# Minibinder design against a Ktedonobacter ester cyclase

Target, the Ktedonobacter ester cyclase: MTTELARGDKDIARQFYERAWNDADESVVDELLAEDFYNHELPDDNGQPHRERYKQAIRDTFTAFPDWKIDVYKIGDEGENVLMRYRCWGTHTGPGMGEPTGKRIEMEGATTVRVANGKIHEFWKRDNSSEAWKKLRSE

Starting minibinder: DSDKILDKFFDLAIEYLDIRDKLKILKKNGEDKKVIDETRKKFNKLKKDLTKLFKKLKKKGGDPSSLAERFMRILERDADLDD

In silico complex, binder last:
């Protein structure tokens, strides 16, 4: 009982991903990302807080892919770190990311988040999203 | 090909953590030596497979992801703690 309650970090990470990327629920950013949240995969600091950049990513994705889904199919932890494997998919039927192409995209990725005091503080990822986006616009 | 190697690497990385935790629990609970030994063999095989995949990522001329590099530091730490 007590050990399971102390290991809520995986639940926090899974809940965040599922609400953000299945439900388009931007409020989860305010709820579960720490005020000092830092995304190590952002190329340059454009002055906007990383939490707000995450909300924008949710909006942009669901605008272009209204049927977007994520499946977190493996999850593990080490200390404060939670590692997840996920797959995502959607059909480009909405505006955004150019004119709708009607194409379905699928991608897989891995992420690590650092969870402390019930909040996500840091984020790293590796996925094939860049190649998926390029194929969306290629002939 | 690098994406497929990375996908496999991260699948095994999470499996490694699960097996490591299982092994710790089995030892703590004083489980049957045969079960502990079987689990240790899988743990050790995962370590070898992860190391092999990581070397393959480095040899293909691309940088491994920072996420894979971070995970390899965990693997190296475990080798120091659990022989």
């Amino acid at each position: 009982m007590t050990t399971e309650l102390a290991r809520g970090d995986k639940d926090i990470a899974r809940q965040f991903y599922e609400r953000a990327w299945n439900d388009a629920d931007e409020s989860v950013v305010d709820e579960l990302l720490a005020e000092d949240f830092y995304n190590h995969e952002l190329p340059d600091d454009n002055g906007q807080p990383h939490r707000e950049r995450y909300k924008q990513a949710i909006r942009d994705t669901f605008t272009a892919f209204p049927d977007w889904k994520i499946d977190v199919y493996k999850i593990g932890d080490e200390g404060e770190n939670v590692l997840m494997r996920y797959r995502c998919w959607g059909t480009h039927t909405g505006p955004g990311m150019g004119e709708p192409t009607g194409k379905r995209i699928e991608m897989e990725g891995a992420t690590t988040v650092r969870v402390a005091n019930g909040k996500i503080h840091e984020f790293w990822k590796r996925d094939n999203s860049s190649e998926a986006w390029k194929k969306l616009r290629s002939e | 090909d690098s994406d497929k190697i990375l996908d496999k690497f991260f699948d095994l990385a999470i499996e490694y953590l699960d097996i490591r935790d299982k092994l710790k629990i089995l030892k703590k609970n004083g489980e049957d030596k045969k079960v502990i030994d079987e689990t240790r063999k899988k743990f050790n095989k995962l370590k070898k497979d992860l190391t092999k995949l990581f070397k393959k990522l480095k040899k293909k001329g691309g940088d491994p992801s920072s996420l894979a590099e971070r995970f390899m530091r965990i693997l190296e730490r475990d080798a120091d703690l659990d022989d």

All structures and binding effects described here are computed predictions, not measurements.

## Helix 1 and the target's strands

What does D21Q do in the binder's helix 1?

Result: Predicted affinity is about the same, and the starting design remains the incumbent, the best so far. Binder Asp21 lies near the like charge of target Asp77, while Gln21 makes no lasting contact. Removing that possible repulsion seems to matter little.

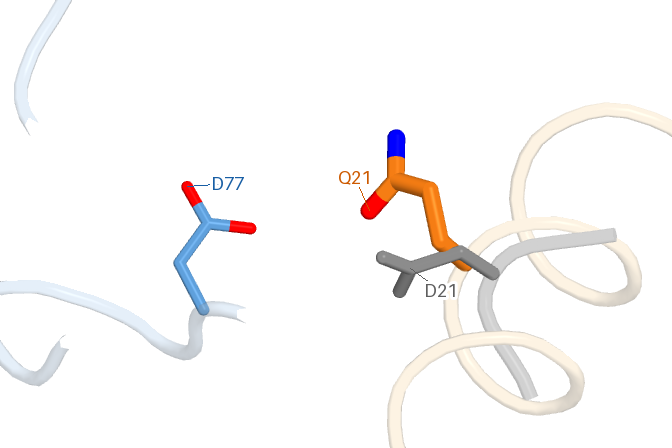
D21Q beside target Asp77, with the old side chain gray, the new one orange and target residues blue. The close-ups each come from a single predicted structure, whose polar contacts are dashed; a bond that most other predictions lack is treated as absent in the text.

How does D7N/E15D fare in the same helix?

Result: Predicted affinity is higher, making this the incumbent. Binder Asp7 forms a salt bridge with target Arg85 but sits near the negative Glu108. Neutral Asn7 hydrogen-bonds to both, plausibly suiting their mixed charges. Binder Asp15 also gains a salt bridge to target Lys74 that Glu15 lacked, so either change could be responsible.

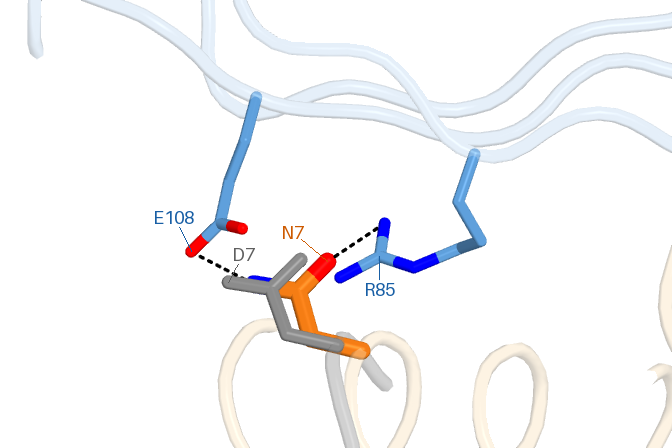
D7N with target Arg85 and Glu108.

What follows from N7R/F10I/I14Y?

Result: Predicted affinity is far lower, and the variant cannot be placed reliably. In the incumbent, binder Asn7, Phe10 and Ile14 all meet target Arg85. Added bulk at 7 and 14 may crowd this surface, but no single change can be blamed.

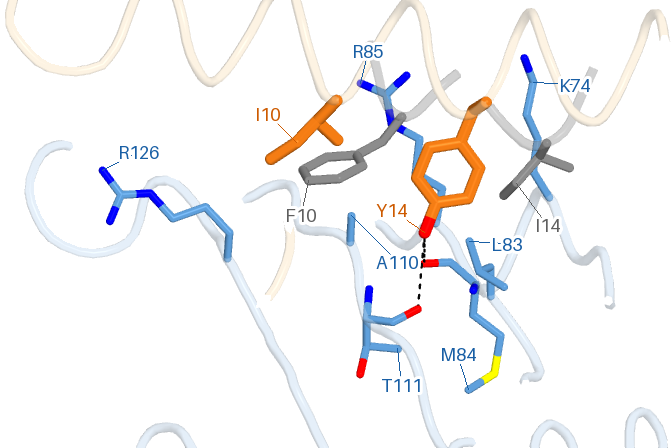
I14Y and F10I with target Lys74, Leu83, Arg85 and Ala110.

And I14M alone?

Result: This lowers predicted affinity. Binder Ile14 rests against target Lys74, Ile75, Leu83, Met84 and Arg85. Met14 keeps all but Met84, while hydrogen bonds from binder Asn7 to target Arg85 and binder Asp11 to target Lys74 disappear. The longer side chain may shift the helix.

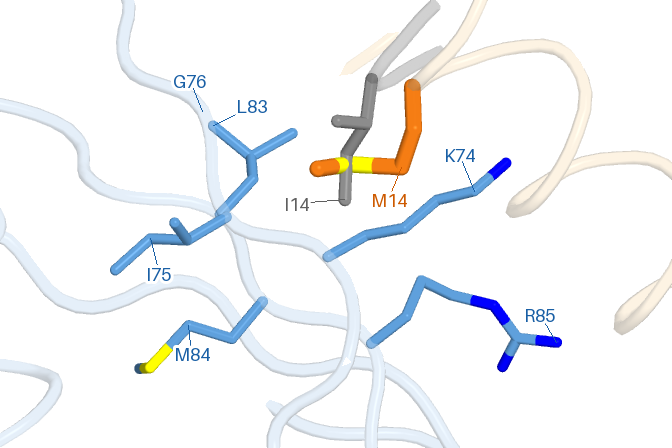
I14M with target Lys74, Ile75, Leu83 and Arg85.

What about I14Q/F71H, spanning helices 1 and 3?

Result: The pair has lower predicted affinity. Binder Gln14 hydrogen-bonds to the backbone of target Gly76 and Leu83 but gives up much of isoleucine's nonpolar contact, and the same Asn7 and Asp11 bonds vanish. Binder His71 touches target Leu83 as Phe71 did. The new polar bonds apparently do not compensate.

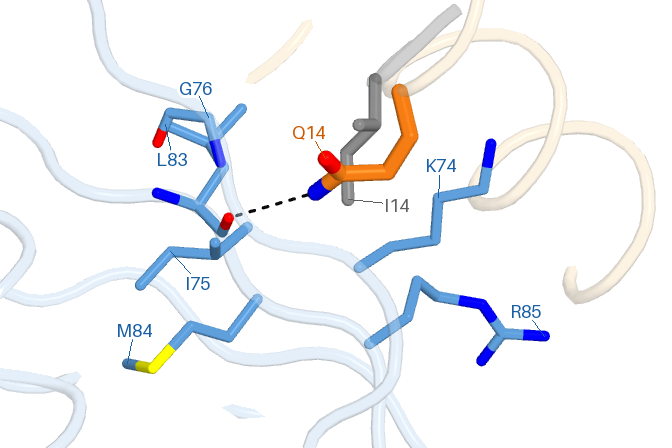
I14Q with target Lys74, Gly76, Leu83 and Arg85.

How does helix 1 respond to D11M/L17H?

Result: Predicted affinity falls sharply, with no dependable binding arrangement. Methionine cannot reproduce the salt bridge from binder Asp11 to target Arg85. Histidine is more polar than binder Leu17, which lies against target Gly76, Glu78 and Leu83. Either could contribute.

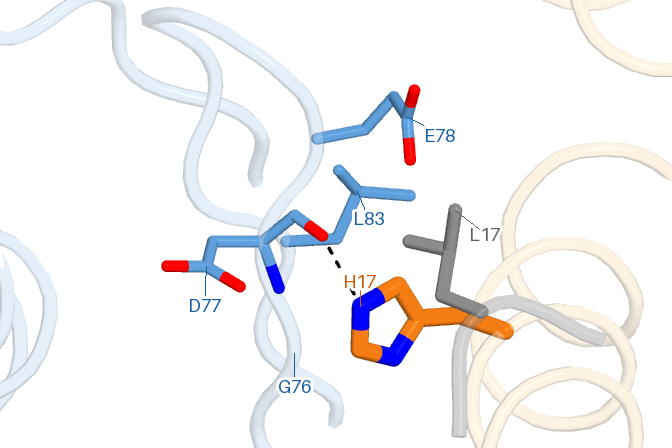
L17H with target Gly76, Asp77, Glu78 and Leu83.

## Helix 3, its preceding loop and helix 1

What happens with D3R/D18N/L67I?

Result: The variant has higher predicted affinity and becomes the incumbent. In helix 1, binder Arg3 pairs with target Glu131, replacing Asp3's salt bridge to target Arg126. Binder Asn18 hydrogen-bonds to the backbone of target Ile75, which Asp18 only grazed.

In helix 3, binder Ile67 meets target Thr111, Trp124 and Lys125, where Leu67 met Ala110, Thr111 and Thr112. Binder Asp63 also gains a backbone hydrogen bond to target Arg126. The gain cannot be assigned to one change.

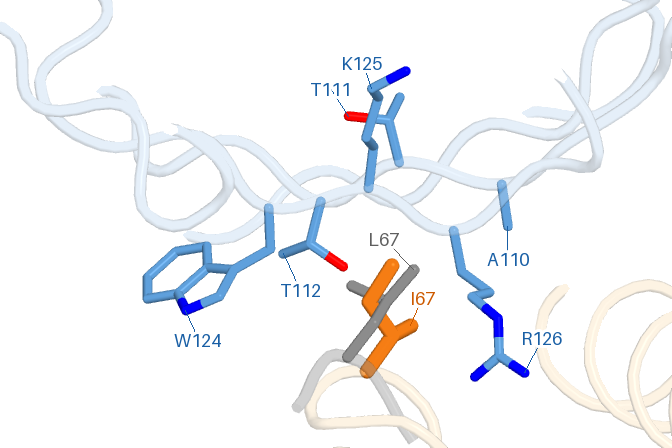
L67I with target Ala110, Thr111, Thr112, Trp124 and Lys125.

What is the effect of R20F in helix 1?

Result: Predicted affinity is lower. Binder Arg20 forms a salt bridge with target Glu78, whereas Phe20 finds no stable partner. Binder Asp78 also ends up near that glutamate's like charge. This acidic patch appears to favor a positive side chain.

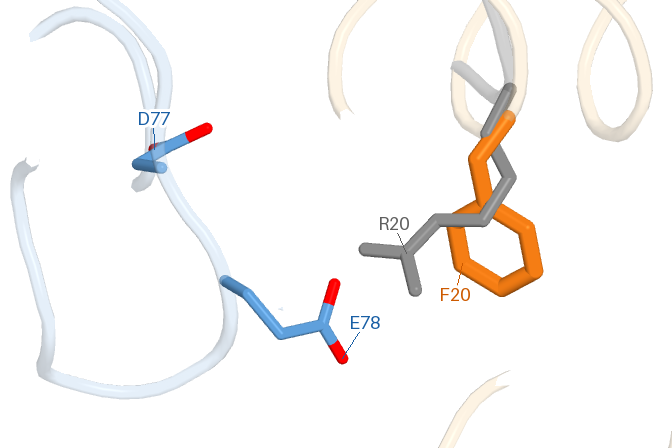
R20F with target Asp77 and Glu78.

Where does D11Y/D63E/R77Y lead?

Result: To much lower predicted affinity and an uncertain placement. The tyrosines remove the charges that link binder Asp11 to target Arg85 and binder Arg77, in helix 3, to target Glu78. Those losses are plausible causes, though the binder's loop change at 63 cannot be excluded.

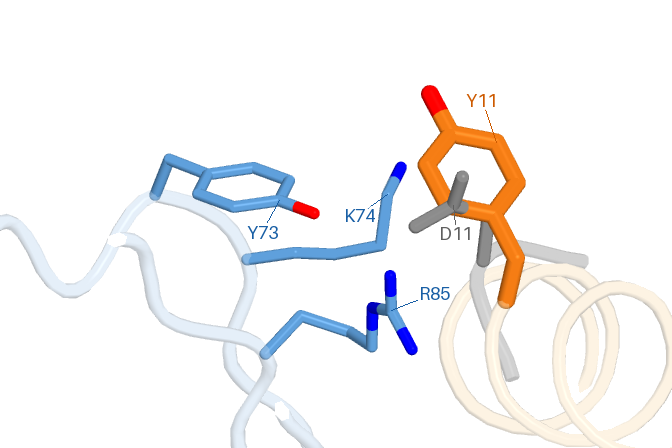
D11Y with target Tyr73, Lys74 and Arg85.

How does L17R/I67M compare?

Result: Its predicted affinity is far lower. Binder Leu17 only touches target Asp77, while Arg17 bonds to its backbone and pairs with target Glu78. Binder Met67 adds target Ala110 and Thr112 to isoleucine's partners. However, binder Phe10 and Asp63 lose contact with target Arg126. The local gains do not explain the drop, which may reflect those losses.

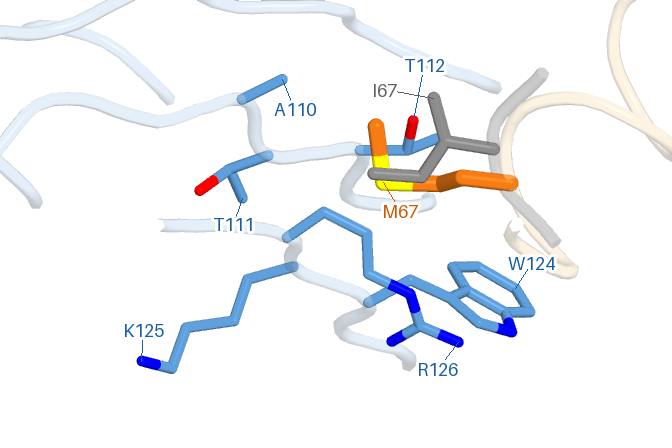
I67M with target Ala110, Thr112, Trp124 and Lys125.

What does P64A/S66E do where the loop enters helix 3?

Result: Predicted affinity goes down. Binder Pro64 brushes target Arg126, and binder Ser66 brushes target Glu41 and Trp124. Neither replacement holds a contact, and binder Phe10 and Asp63 again leave Arg126. Losing proline's rigidity or bringing a negative charge near Glu41 might be responsible.

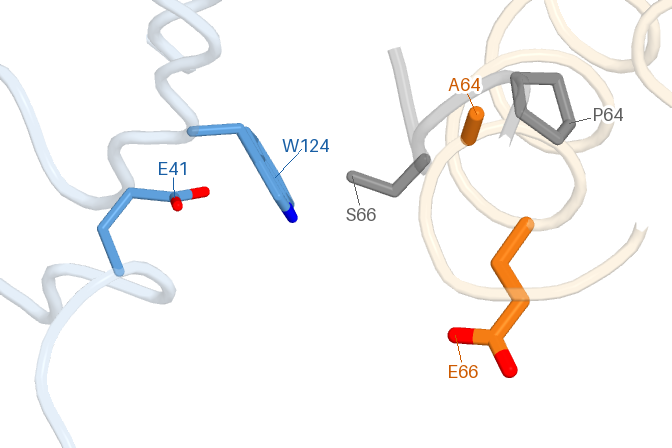
S66E and P64A with target Glu41 and Trp124.

What comes of L6I/I14K/D63Y?

Result: Predicted affinity is much lower, and no trustworthy complex emerges. Binder Leu6 and Asp63 both contact target Arg126 in the incumbent. Binder Lys14 would bring a positive charge near target Lys74 and Arg85, a likely liability that is not tested separately.

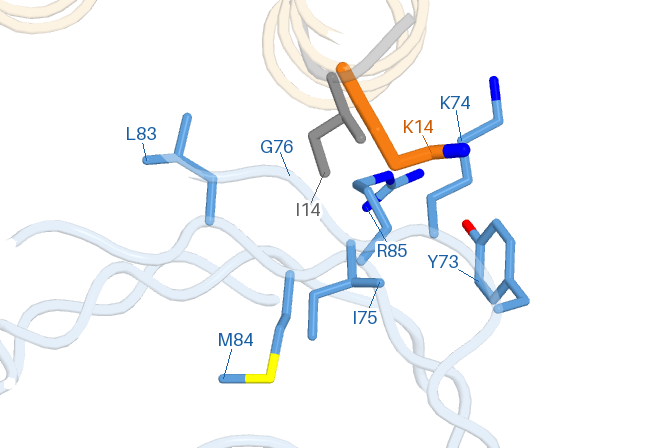
I14K, laid onto the earlier design's pose, with target Lys74, Leu83 and Arg85.

How does helix 3 take S66A/R70N/R77M?

Result: A large drop in predicted affinity follows. Binder Ala66 still skims target Trp124, but Asn70 loses Arg70's contact with that ring, and Met77 loses Arg77's salt bridge to target Glu78. Arginine's reach and charge probably matter at one or both positions.

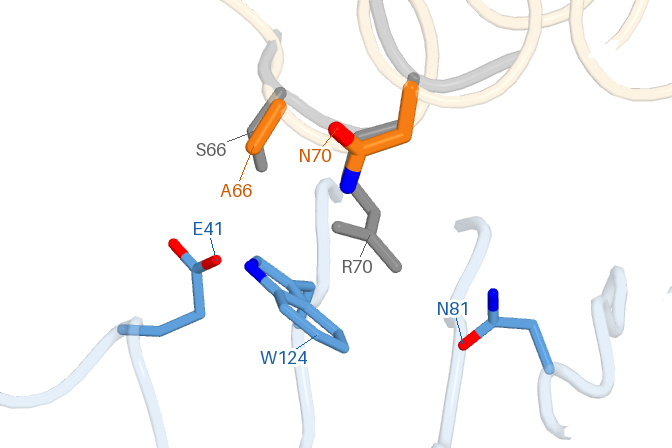
R70N and S66A with target Glu41, Asn81 and Trp124.

## The middle of helix 1 and the binder's tail

What does F10E do in helix 1?

Result: Predicted affinity is essentially unchanged, so the incumbent stays. Like Phe10, binder Glu10 lies against target Arg85, Ala110 and Arg126, and it adds salt bridges to both arginines. Binder Asp11 meanwhile loses its own bridge to Arg85, so gains and losses may cancel.

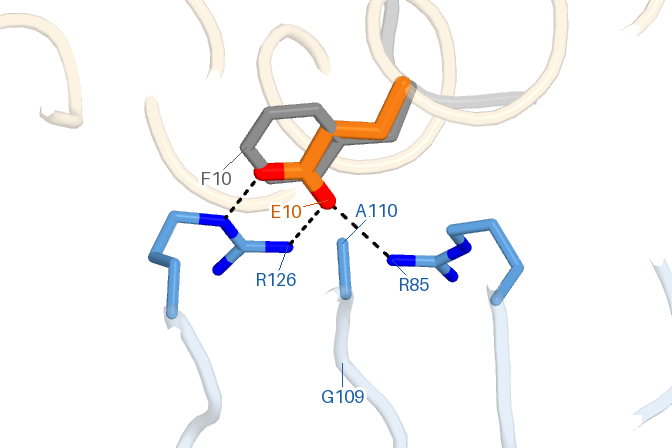
F10E with target Arg85, Ala110 and Arg126.

And I14V, one turn along?

Result: Predicted affinity rises, and this variant takes over as incumbent. Binder Val14 keeps isoleucine's contacts with target Lys74, Ile75 and Leu83 but not Met84 or Arg85. Binder Asn7 gains a backbone hydrogen bond to target Arg85, and binder Leu17 reaches target Leu83. A smaller branched side chain may let the helix settle better.

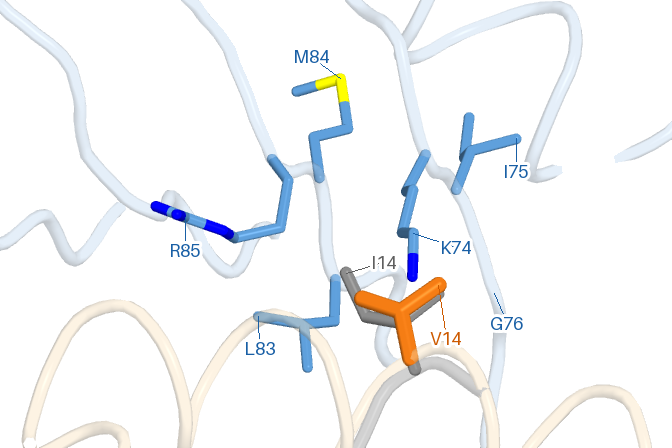
I14V with target Lys74, Ile75, Leu83, Met84 and Arg85.

What is the outcome of F10L/R70Y/D78L?

Result: Predicted affinity is far lower. Binder Leu10 keeps target Ala110 but loses Phe10's contacts with Arg85 and Arg126. Binder Tyr70 leaves target Trp124 for Asn81 and Thr112. In the binder's tail, Leu78 touches target Glu78, where Asp78 had no regular partner. The lost contacts may outweigh the new ones.

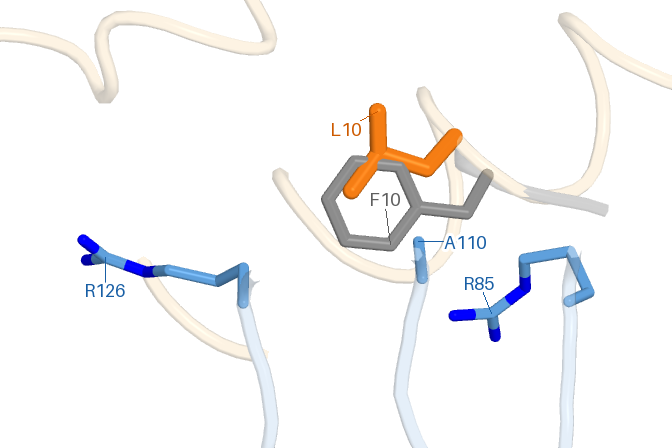
F10L with target Arg85, Ala110 and Arg126.

What does D78L do by itself?

Result: It gives lower predicted affinity. Binder Leu78 again meets target Glu78, a poor chemical match, while binder Arg3 leaves target Asn128 and binder Asp63 loses its bond to target Arg126. The larger drop in the preceding variant suggests that F10L, R70Y or both add a cost.

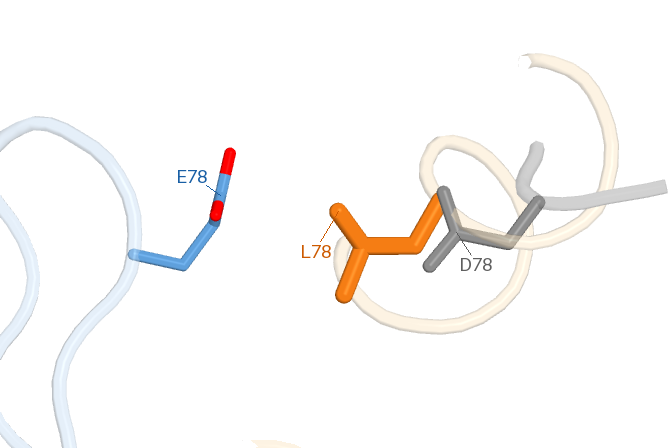
D78L with target Glu78.

## The whole interface

The best design carries D3R/D7N/I14V/E15D/D18N/L67I. Its predicted affinity is far higher than the start's, and its interface is modelled with confidence.

Final sequence: DSRKILNKFFDLAVDYLNIRDKLKILKKNGEDKKVIDETRKKFNKLKKDLTKLFKKLKKKGGDPSSIAERFMRILERDADLDD

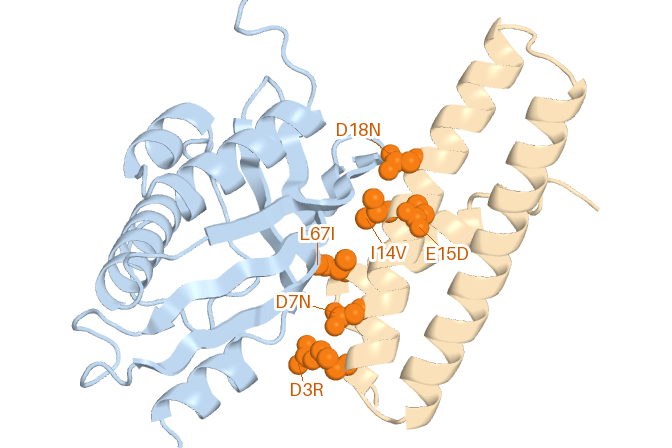
The final complex, with the target pale blue, the binder pale orange and side chains that differ from the start as orange spheres.

## What this target wants from a binder

The predictions favor a small, branched, nonpolar residue at binder position 14, against target Lys74, Ile75 and Leu83. Valine does best, and every variant with a longer side chain there does worse. Binder position 10 seems to need contact with target Arg85 and Arg126, which phenylalanine and glutamate supply about equally well. Binder Leu6, Leu17 and Ile67 provide further nonpolar contact, and binder Arg70 lies against target Trp124.

Around these, the favored design matches charges: binder Asp11 with target Arg85, binder Asp15 with target Lys74, binder Arg3 with target Glu131, and binder Arg20 and Arg77 with target Glu78. Neutral amides at binder positions 7 and 18 bond to the target's Arg85 and Glu108 pair and its Ile75 backbone, respectively. Of these pairings, only Arg20's is tested by a single change.

The predictions argue against bulk at binder position 14, against replacing the arginines that face target Glu78 with uncharged residues, and against leucine at binder position 78. Extra contacts at a changed residue are no guarantee of higher predicted affinity, especially when contacts with target Arg85 or Arg126 are lost elsewhere.